Mutating a minibinder against a PEP-CTERM protein

The target is a PEP-CTERM sorting domain-containing protein from a Phycisphaerae bacterium.

Target sequence: MSPKILMAMIAVVCSGSTAALADGSIEFDLGGPFFGSEITVLGEFSAGAENAGAEITGIEWSDLSLVTYDNVGVPYYGSEALIGISAVDADGADSAFWYFPFPDANYQGTEDNPIVQDETQSFNLEGYGLHLDASGGIAALLTASWDDTSGLPAGEWTSGTIKIFFNKIPAPGSLVLLGIAGLTGLGRRRRA

Starting binder: MPQLAIIISLGGKRKVYVLDPDDPDYEYVLEIDDDDDDEDELEEFLEGLPEPVRRFLRRFLRRR

Predicted starting complex, target first:
Amino acid sequence: MSPKILMAMIAVVCSGSTAALADGSIEFDLGGPFFGSEITVLGEFSAGAENAGAEITGIEWSDLSLVTYDNVGVPYYGSEALIGISAVDADGADSAFWYFPFPDANYQGTEDNPIVQDETQSFNLEGYGLHLDASGGIAALLTASWDDTSGLPAGEWTSGTIKIFFNKIPAPGSLVLLGIAGLTGLGRRRRA
Amino acid sequence: MPQLAIIISLGGKRKVYVLDPDDPDYEYVLEIDDDDDDEDELEEFLEGLPEPVRRFLRRFLRRR
């Protein structure tokens, strides 16, 4: 392992201490319009099927740029734009988390003056039972917190980098590990 | 301002966490039965949240 590679990983994760312990990551870029009337699937992103069911441990975002619209005389604000991640729980049932990247931006972003964040920020997700899906991935989602009923976009992401961290499942016995978790649930009668 | 909602599907129930990264003691949790949605409990939960969070959750947690 070269020191440059190690240092680059540390630099990427330094803003989120929990993310420094993650074994793998999925990275994607934001872009395109989003709507209050629906959830937009930005894309599906995979770390490979060998990572199916791996626990998601953190999220990191940087280089954000957001424009919001006023279609009906009531503008959308930066505080009303959301980024979502569709995931699964430990049993494979659907789960998700949603985040407001600009919670204090109670104003519009415009093409001439977008709402921006260049610095890397992060949030620890360890212990909330969020896992990569059966393909070893997630779906990235966009929406707004309310619907102005115009049918037009609420805004547009003009840039952004999102990174999802996860603990890798050991390659040998990944399916056995999931089976062992089920068996330990049956054996919970053991007590300390 | 609470900034994160986590929705976890557990069979016929969902669990919603609303968290505040600036206040680690803040944790606001609701458990919702998908088959027996208590409208009054949901509205009481929502009224305790800032408006952008409330507006978002209202649209996705209601099953009417």

Every structure here, and every gain, loss or tie in binding, is computed rather than measured.

Problem. The binder's helical Arg55 forms a salt bridge with target Glu80 and touches Trp146. Does mutating arginine 55 to lysine loosen the binder's hold?

Solution. No, the predicted hold is about the same. Lysine, also positively charged, keeps both contacts. The starting binder remains the working design.

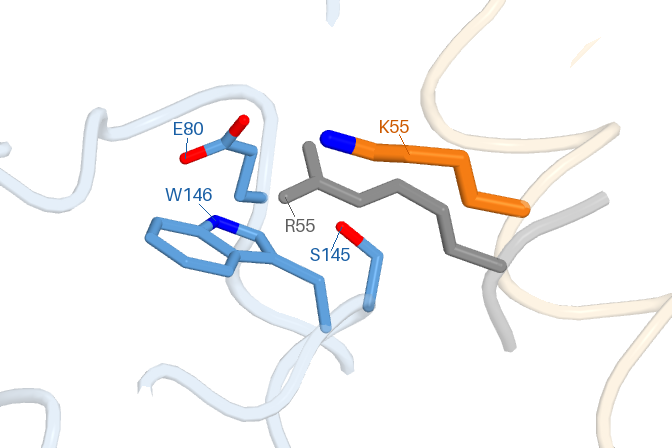
Arginine 55 (gray) to lysine (orange), beside target Glu80, Ser145 and Trp146 (blue). In every panel, a dashed line is a polar contact in that particular model; the text goes by what most predictions agree on, which may be fewer bonds.

Problem. In the binder's first strand, Leu4 touches target Tyr99, while Ile8 grazes target Asp94 and Ser95. How does binding shift with leucine 4 to alanine, isoleucine 8 to methionine and arginine 55 to lysine?

Solution. Predicted binding hardly shifts, although binder Ala4 also reaches target Phe97 and Phe123. The mutations are dropped.

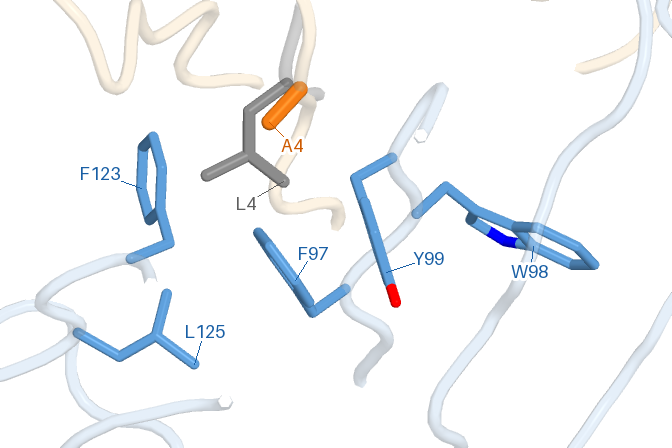
Leucine 4 to alanine, beside target Phe97, Tyr99 and Phe123.

Problem. Binder Met1 touches target Pro103, and the binder's helical Phe56 nestles among target Leu82, Trp98, Thr143 and Ser145. Do methionine 1 to tyrosine and phenylalanine 56 to aspartate destabilize the association?

Solution. Yes, the modelled association is less stable. The binder shifts and loses its salt bridge, with Tyr1 meeting target Gln117 and Asp56 meeting target Phe100. A charge probably suits the largely nonpolar pocket poorly, though either mutation could contribute.

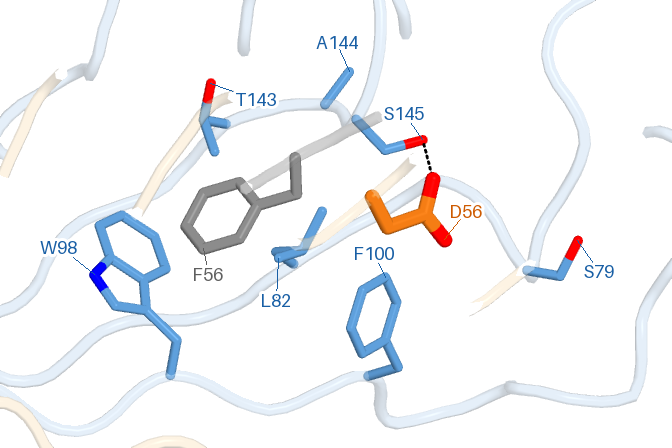
Phenylalanine 56 to aspartate, beside target Leu82, Trp98 and Phe100.

Problem. Binder Met1 touches target Pro103, Ile6 grazes target Ala96 and Phe97, and Leu10 has no steady partner. Do methionine 1 to leucine, isoleucine 6 to phenylalanine and leucine 10 to histidine weaken the hold?

Solution. No, the computed hold is similar. Binder Phe6 meets target Phe97 and His10 meets target Asp89, while Leu1 lacks lasting contact. The working design stands.

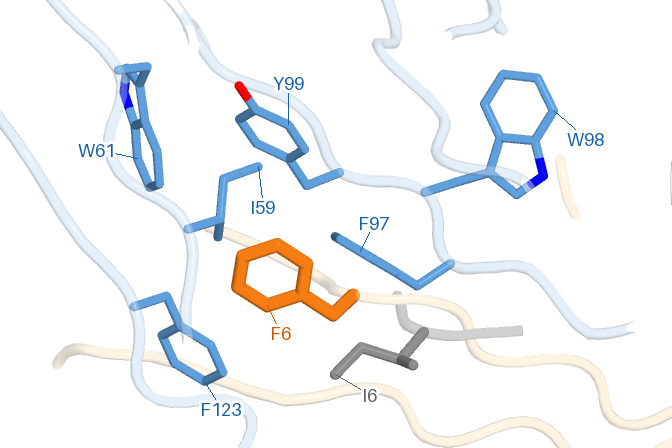
Isoleucine 6 to phenylalanine, beside target Trp61, Phe97 and Phe123.

Problem. Binder Gln3 touches target Pro103, while Ile6 and Ile7 skim the target's Ser95–Phe97 strand. Which way does binding move with glutamine 3 to leucine, isoleucine 6 to methionine and isoleucine 7 to lysine?

Solution. It is predicted to move downward. The binder cannot be placed reliably, so contacts offer no explanation.

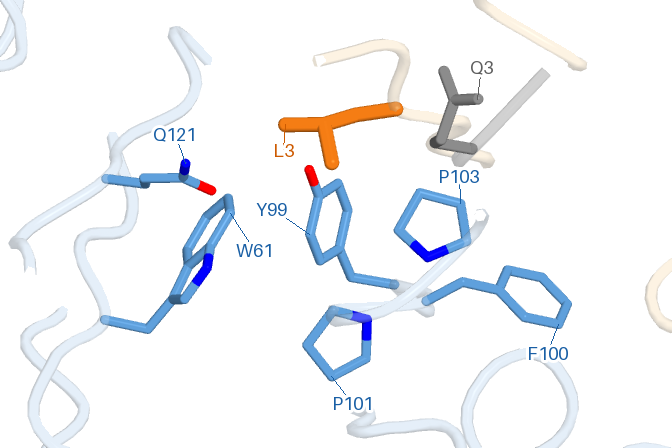
Glutamine 3 to leucine, overlaid on the earlier pose near target Phe100 and Pro103.

Problem. Take the same two lightly engaged strand residues, along with the binder's pocket-filling Phe56. Do isoleucine 6 to histidine, isoleucine 7 to methionine and phenylalanine 56 to isoleucine make the complex less stable?

Solution. Yes, predicted stability falls steeply, and no dependable arrangement emerges. Losing the aromatic ring may matter, but this trial cannot isolate it.

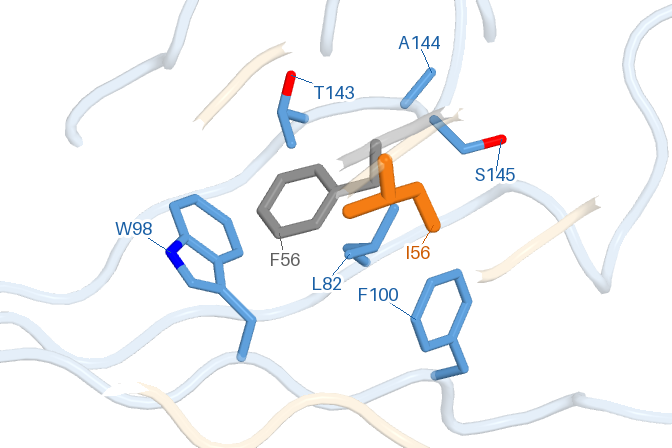
Phenylalanine 56 to isoleucine, overlaid on the earlier pose near target Leu82 and Trp98.

Problem. Binder Leu4 rests on target Tyr99, and the binder's helical Phe60 on target Ile39. Do leucine 4 to valine and phenylalanine 60 to tyrosine reduce the hold?

Solution. No, the predicted hold becomes firmer, and both enter the working design. Binder Val4 forms a backbone hydrogen bond with target Phe100, and Tyr60 adds contact with target Trp98. Strand pairing, aromatic packing or both may be responsible.

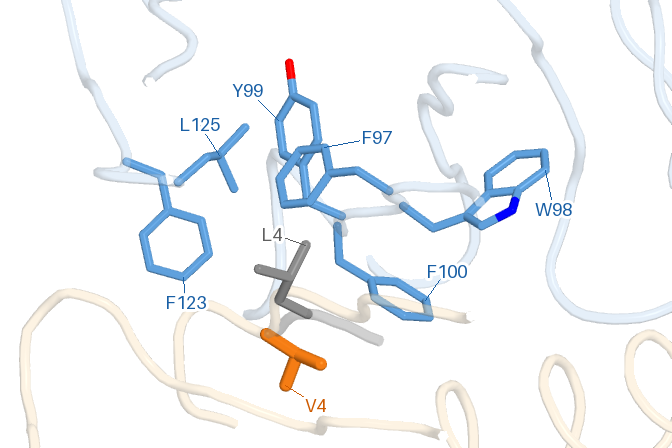
Leucine 4 to valine, beside target Tyr99 and Phe100.

Problem. Binder Gln3 now hydrogen-bonds to the backbone of target Phe100 and touches Pro103. Does binding shift with glutamine 3 to isoleucine?

Solution. Computed binding stays about level, and the mutation is not kept. Isoleucine retains only the Pro103 contact, suggesting that glutamine's hydrogen bond is dispensable.

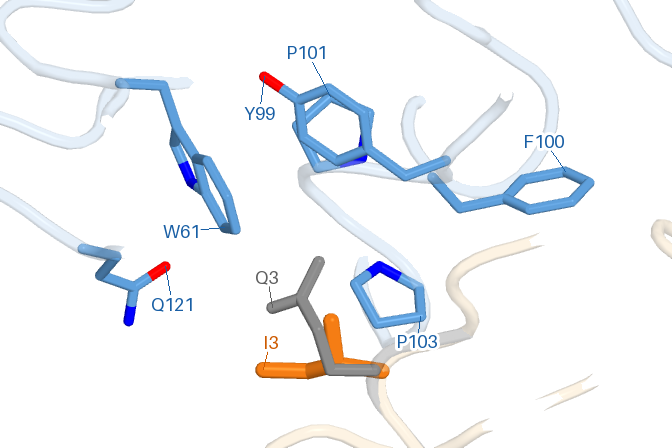
Glutamine 3 to isoleucine, beside target Phe100 and Pro103.

Problem. Ala5, in the binder's first strand, lies against target Phe97 and Phe123. Does alanine 5 to proline destabilize the association?

Solution. Yes, modelled stability drops. The binder docks differently, with Pro5 against target Phe100 and Pro103. Proline lacks an amide hydrogen and restricts the backbone, which probably disturbs the strand pairing.

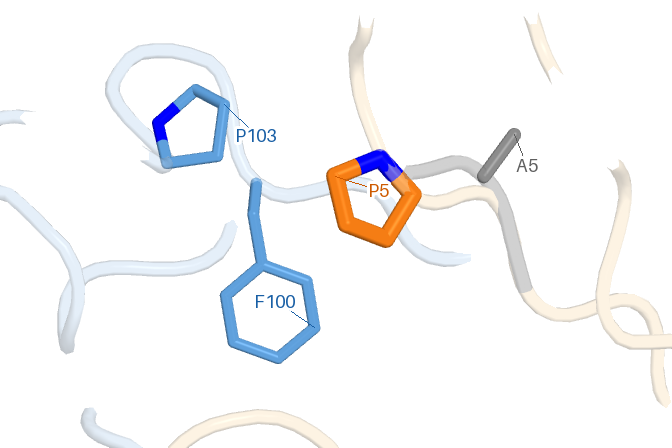
Alanine 5 to proline, in the new pose beside target Phe100 and Pro103.

Problem. Binder Tyr60 covers target Ile39 and Trp98. Does tyrosine 60 to aspartate loosen the hold?

Solution. Yes, the expected hold is reduced. Aspartate only grazes Ile39, and is likely too short and polar for this hydrophobic patch.

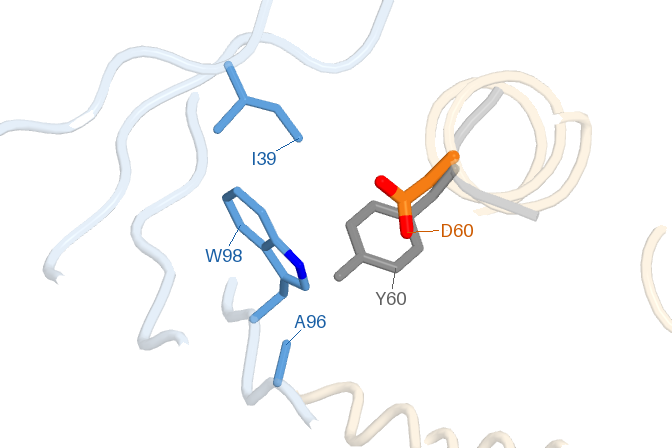
Tyrosine 60 to aspartate, beside target Ile39, Ala96 and Trp98.

Problem. Binder Ile6 pairs its backbone with target Trp98. How does binding respond to isoleucine 6 to serine?

Solution. Predicted binding falls sharply. Serine hydrogen-bonds to the backbone of target Tyr128 instead, and binder Val4 loses its bond to target Phe100. A sizeable hydrophobic side chain may help keep the strand aligned.

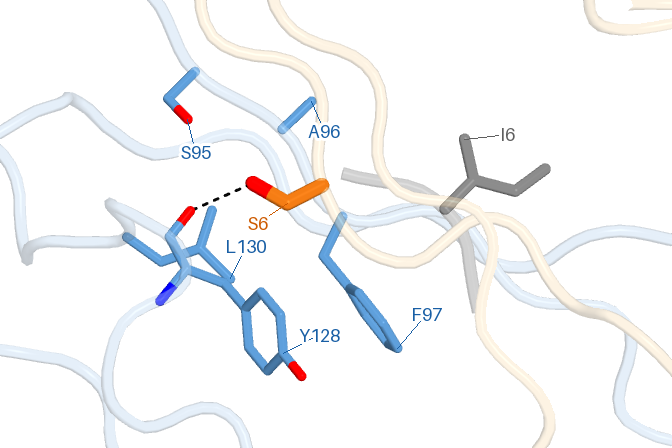
Isoleucine 6 to serine, in the new pose beside target Phe97, Tyr128 and Leu130.

Problem. Binder Leu19, in the second strand, touches target Phe123 and Tyr128; the binder's loop residue Pro21 shares Phe123, and its Tyr60 covers target Ile39 and Trp98. Do leucine 19 to serine, proline 21 to histidine and tyrosine 60 to tryptophan lower stability?

Solution. Yes, the modelled complex is far less stable. Binder His21 and Trp60 keep the old partners, but Ser19 scarcely reaches its own, and Val4 loses its backbone bond. Lost hydrophobic packing is one possible cause.

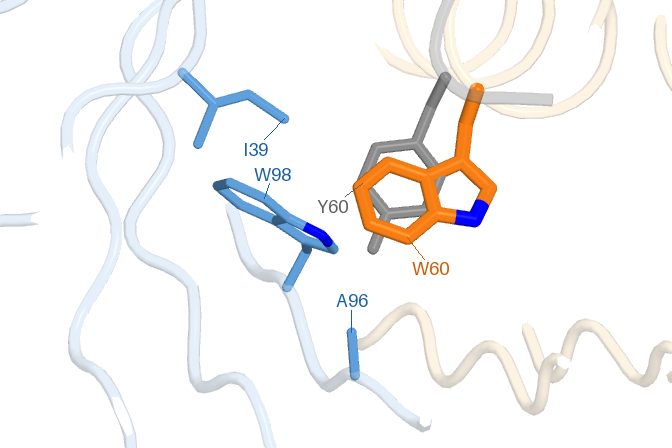
Tyrosine 60 to tryptophan, beside target Ile39, Ala96 and Trp98.

Problem. Binder Tyr17 and Val53 touch target Tyr128 and Phe100 respectively, while binder Phe56 fills its pocket. Do tyrosine 17 to threonine, valine 53 to phenylalanine and phenylalanine 56 to serine weaken the hold?

Solution. Yes, the predicted hold is much weaker. The binder shifts, its Thr17 only brushing target Tyr128 and its Ser56 missing target Leu82 and Trp98. Small polar groups probably cannot replace those rings.

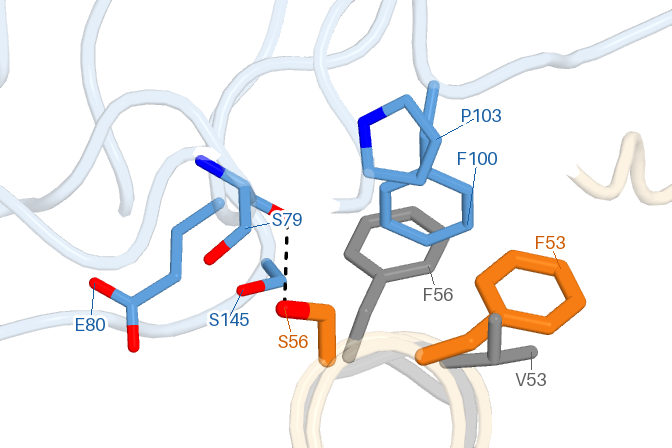
Phenylalanine 56 to serine and valine 53 to phenylalanine, in the new pose beside target Ser79 and Phe100.

Problem. Binder Met1 and Gln3 both contact target Phe100 and Pro103, and binder Ile8 hydrogen-bonds through its backbone to target Ser95 and Ala96. Where does binding go with methionine 1 to glycine, glutamine 3 to isoleucine and isoleucine 8 to threonine?

Solution. Computed binding goes up, and all three join the working design. The strand slides, so binder Ile3 and Ala5 now pair with the backbones of target Phe100 and Trp98. This alignment may fit better. Since Ile3 alone is neutral, at least one companion seems necessary.

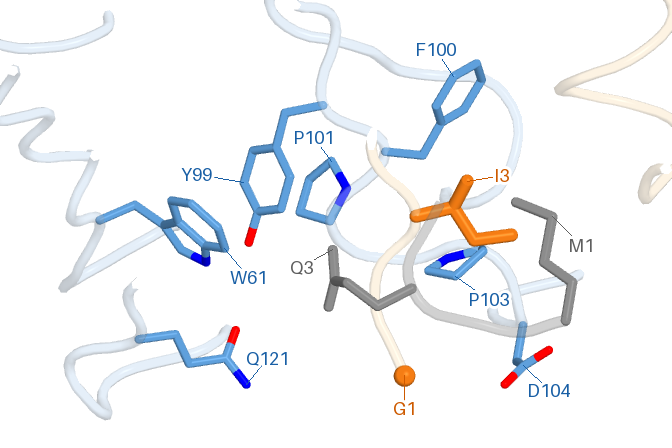
Glutamine 3 to isoleucine and methionine 1 to glycine, beside target Phe100, Pro103 and Asp104.

Problem. Binder Ile6 now sits against target Phe97, Tyr128 and Leu130, while binder Arg55 and Phe56 keep their salt bridge and pocket. Do isoleucine 6 to lysine, arginine 55 to glycine and phenylalanine 56 to isoleucine destabilize the complex?

Solution. Yes, predicted stability drops greatly, leaving the binder's placement uncertain. A charge among nonpolar groups, a helix-loosening glycine and a missing ring could each contribute.

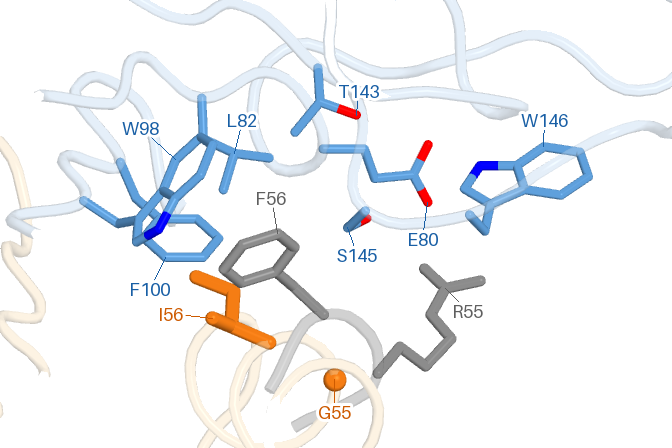
Phenylalanine 56 to isoleucine and arginine 55 to glycine, overlaid on the earlier pose near target Glu80 and Trp98.

Problem. Binder Leu19 still touches target Phe123 and Tyr128. Does leucine 19 to lysine reduce the hold?

Solution. No, the modelled hold is much the same, and leucine stays. Lysine keeps both contacts and hydrogen-bonds to Tyr128, its long carbon chain apparently standing in for leucine.

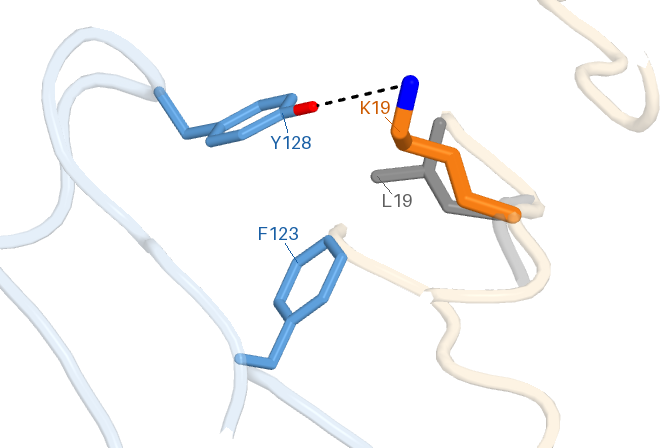
Leucine 19 to lysine, beside target Phe123 and Tyr128.

Problem. Binder Val53 touches target Phe100; on the same helix, Arg59 hydrogen-bonds to the target backbone at Gly36 and Ser145 and leans on Trp146. How does binding shift with valine 53 to tryptophan and arginine 59 to lysine?

Solution. The predicted shift is downward. Binder Trp53 adds target Leu82, Trp98 and Tyr99, but Lys59 leaves target Trp146 and binder Ile3 stops packing against target Phe100. Crowding or the loss of arginine's broad, flat tip might outweigh the gains.

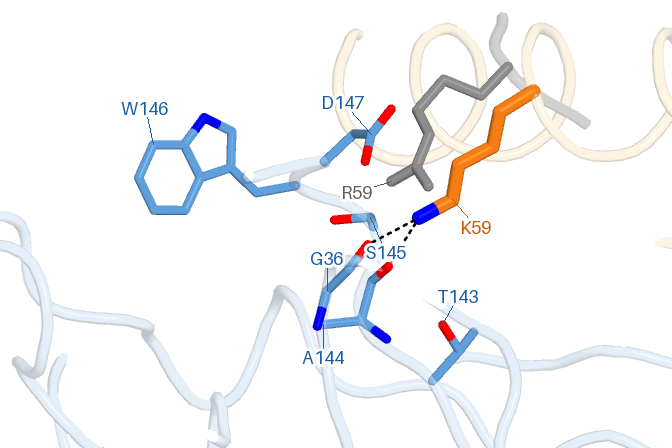
Arginine 59 to lysine, beside target Gly36, Trp146 and Asp147.

Problem. The binder's loop residue Pro21 touches target Phe123. Does proline 21 to valine make the association less stable?

Solution. No, it is predicted to become more stable, and the mutation is kept. Valine touches target Trp61 as well as Phe123, plausibly extending the hydrophobic packing.

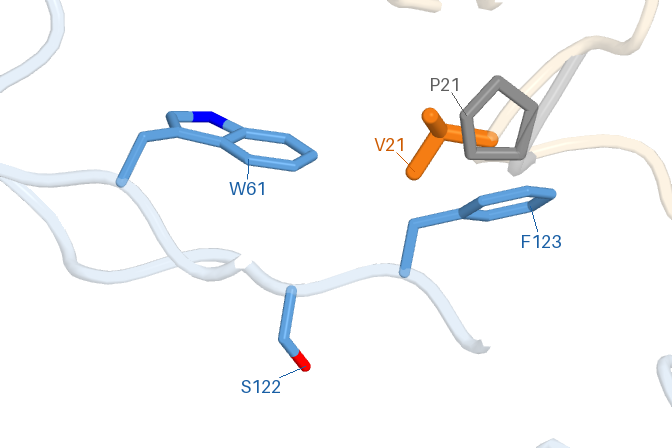
Proline 21 to valine, beside target Trp61, Ser122 and Phe123.

The best design carries Gly1, Ile3, Val4, Thr8, Val21 and Tyr60, and is predicted to bind far better than the start.

Final binder: GPIVAIITSLGGKRKVYVLDVDDPDYEYVLEIDDDDDDEDELEEFLEGLPEPVRRFLRRYLRRR

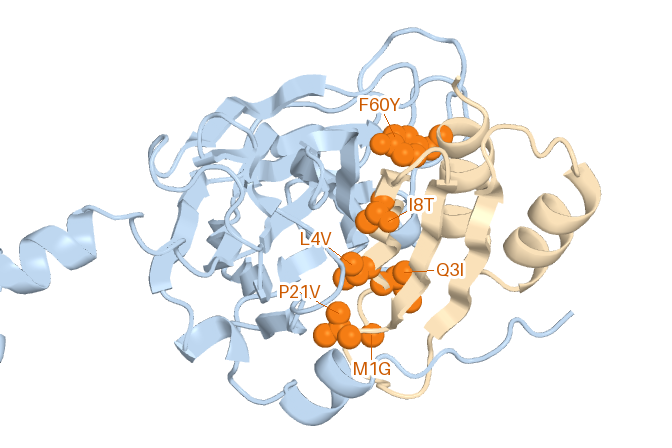
The final complex, with the target pale blue, the binder pale orange and the changed side chains as orange spheres.

The predictions favor a binder strand whose residues 3, 5 and 7 pair with the backbones of target Phe100, Trp98 and Ala96. They favor nonpolar packing from binder positions 4, 6, 17, 19 and 21 across target Trp61, Phe97, Phe123, Tyr128 and Leu130, though lysine's long chain also serves at 19.

On the binder's helix, they favor Phe56 against target Leu82 and Trp98, and Tyr60 against target Ile39 and Trp98. Arginine or lysine at 55 suits target Glu80, and binder Arg59 supplies hydrogen bonds to the target backbone. They argue against proline at 5, serine at 6 and aspartate at 60, and, on the evidence of combined mutations only, against replacing Phe56.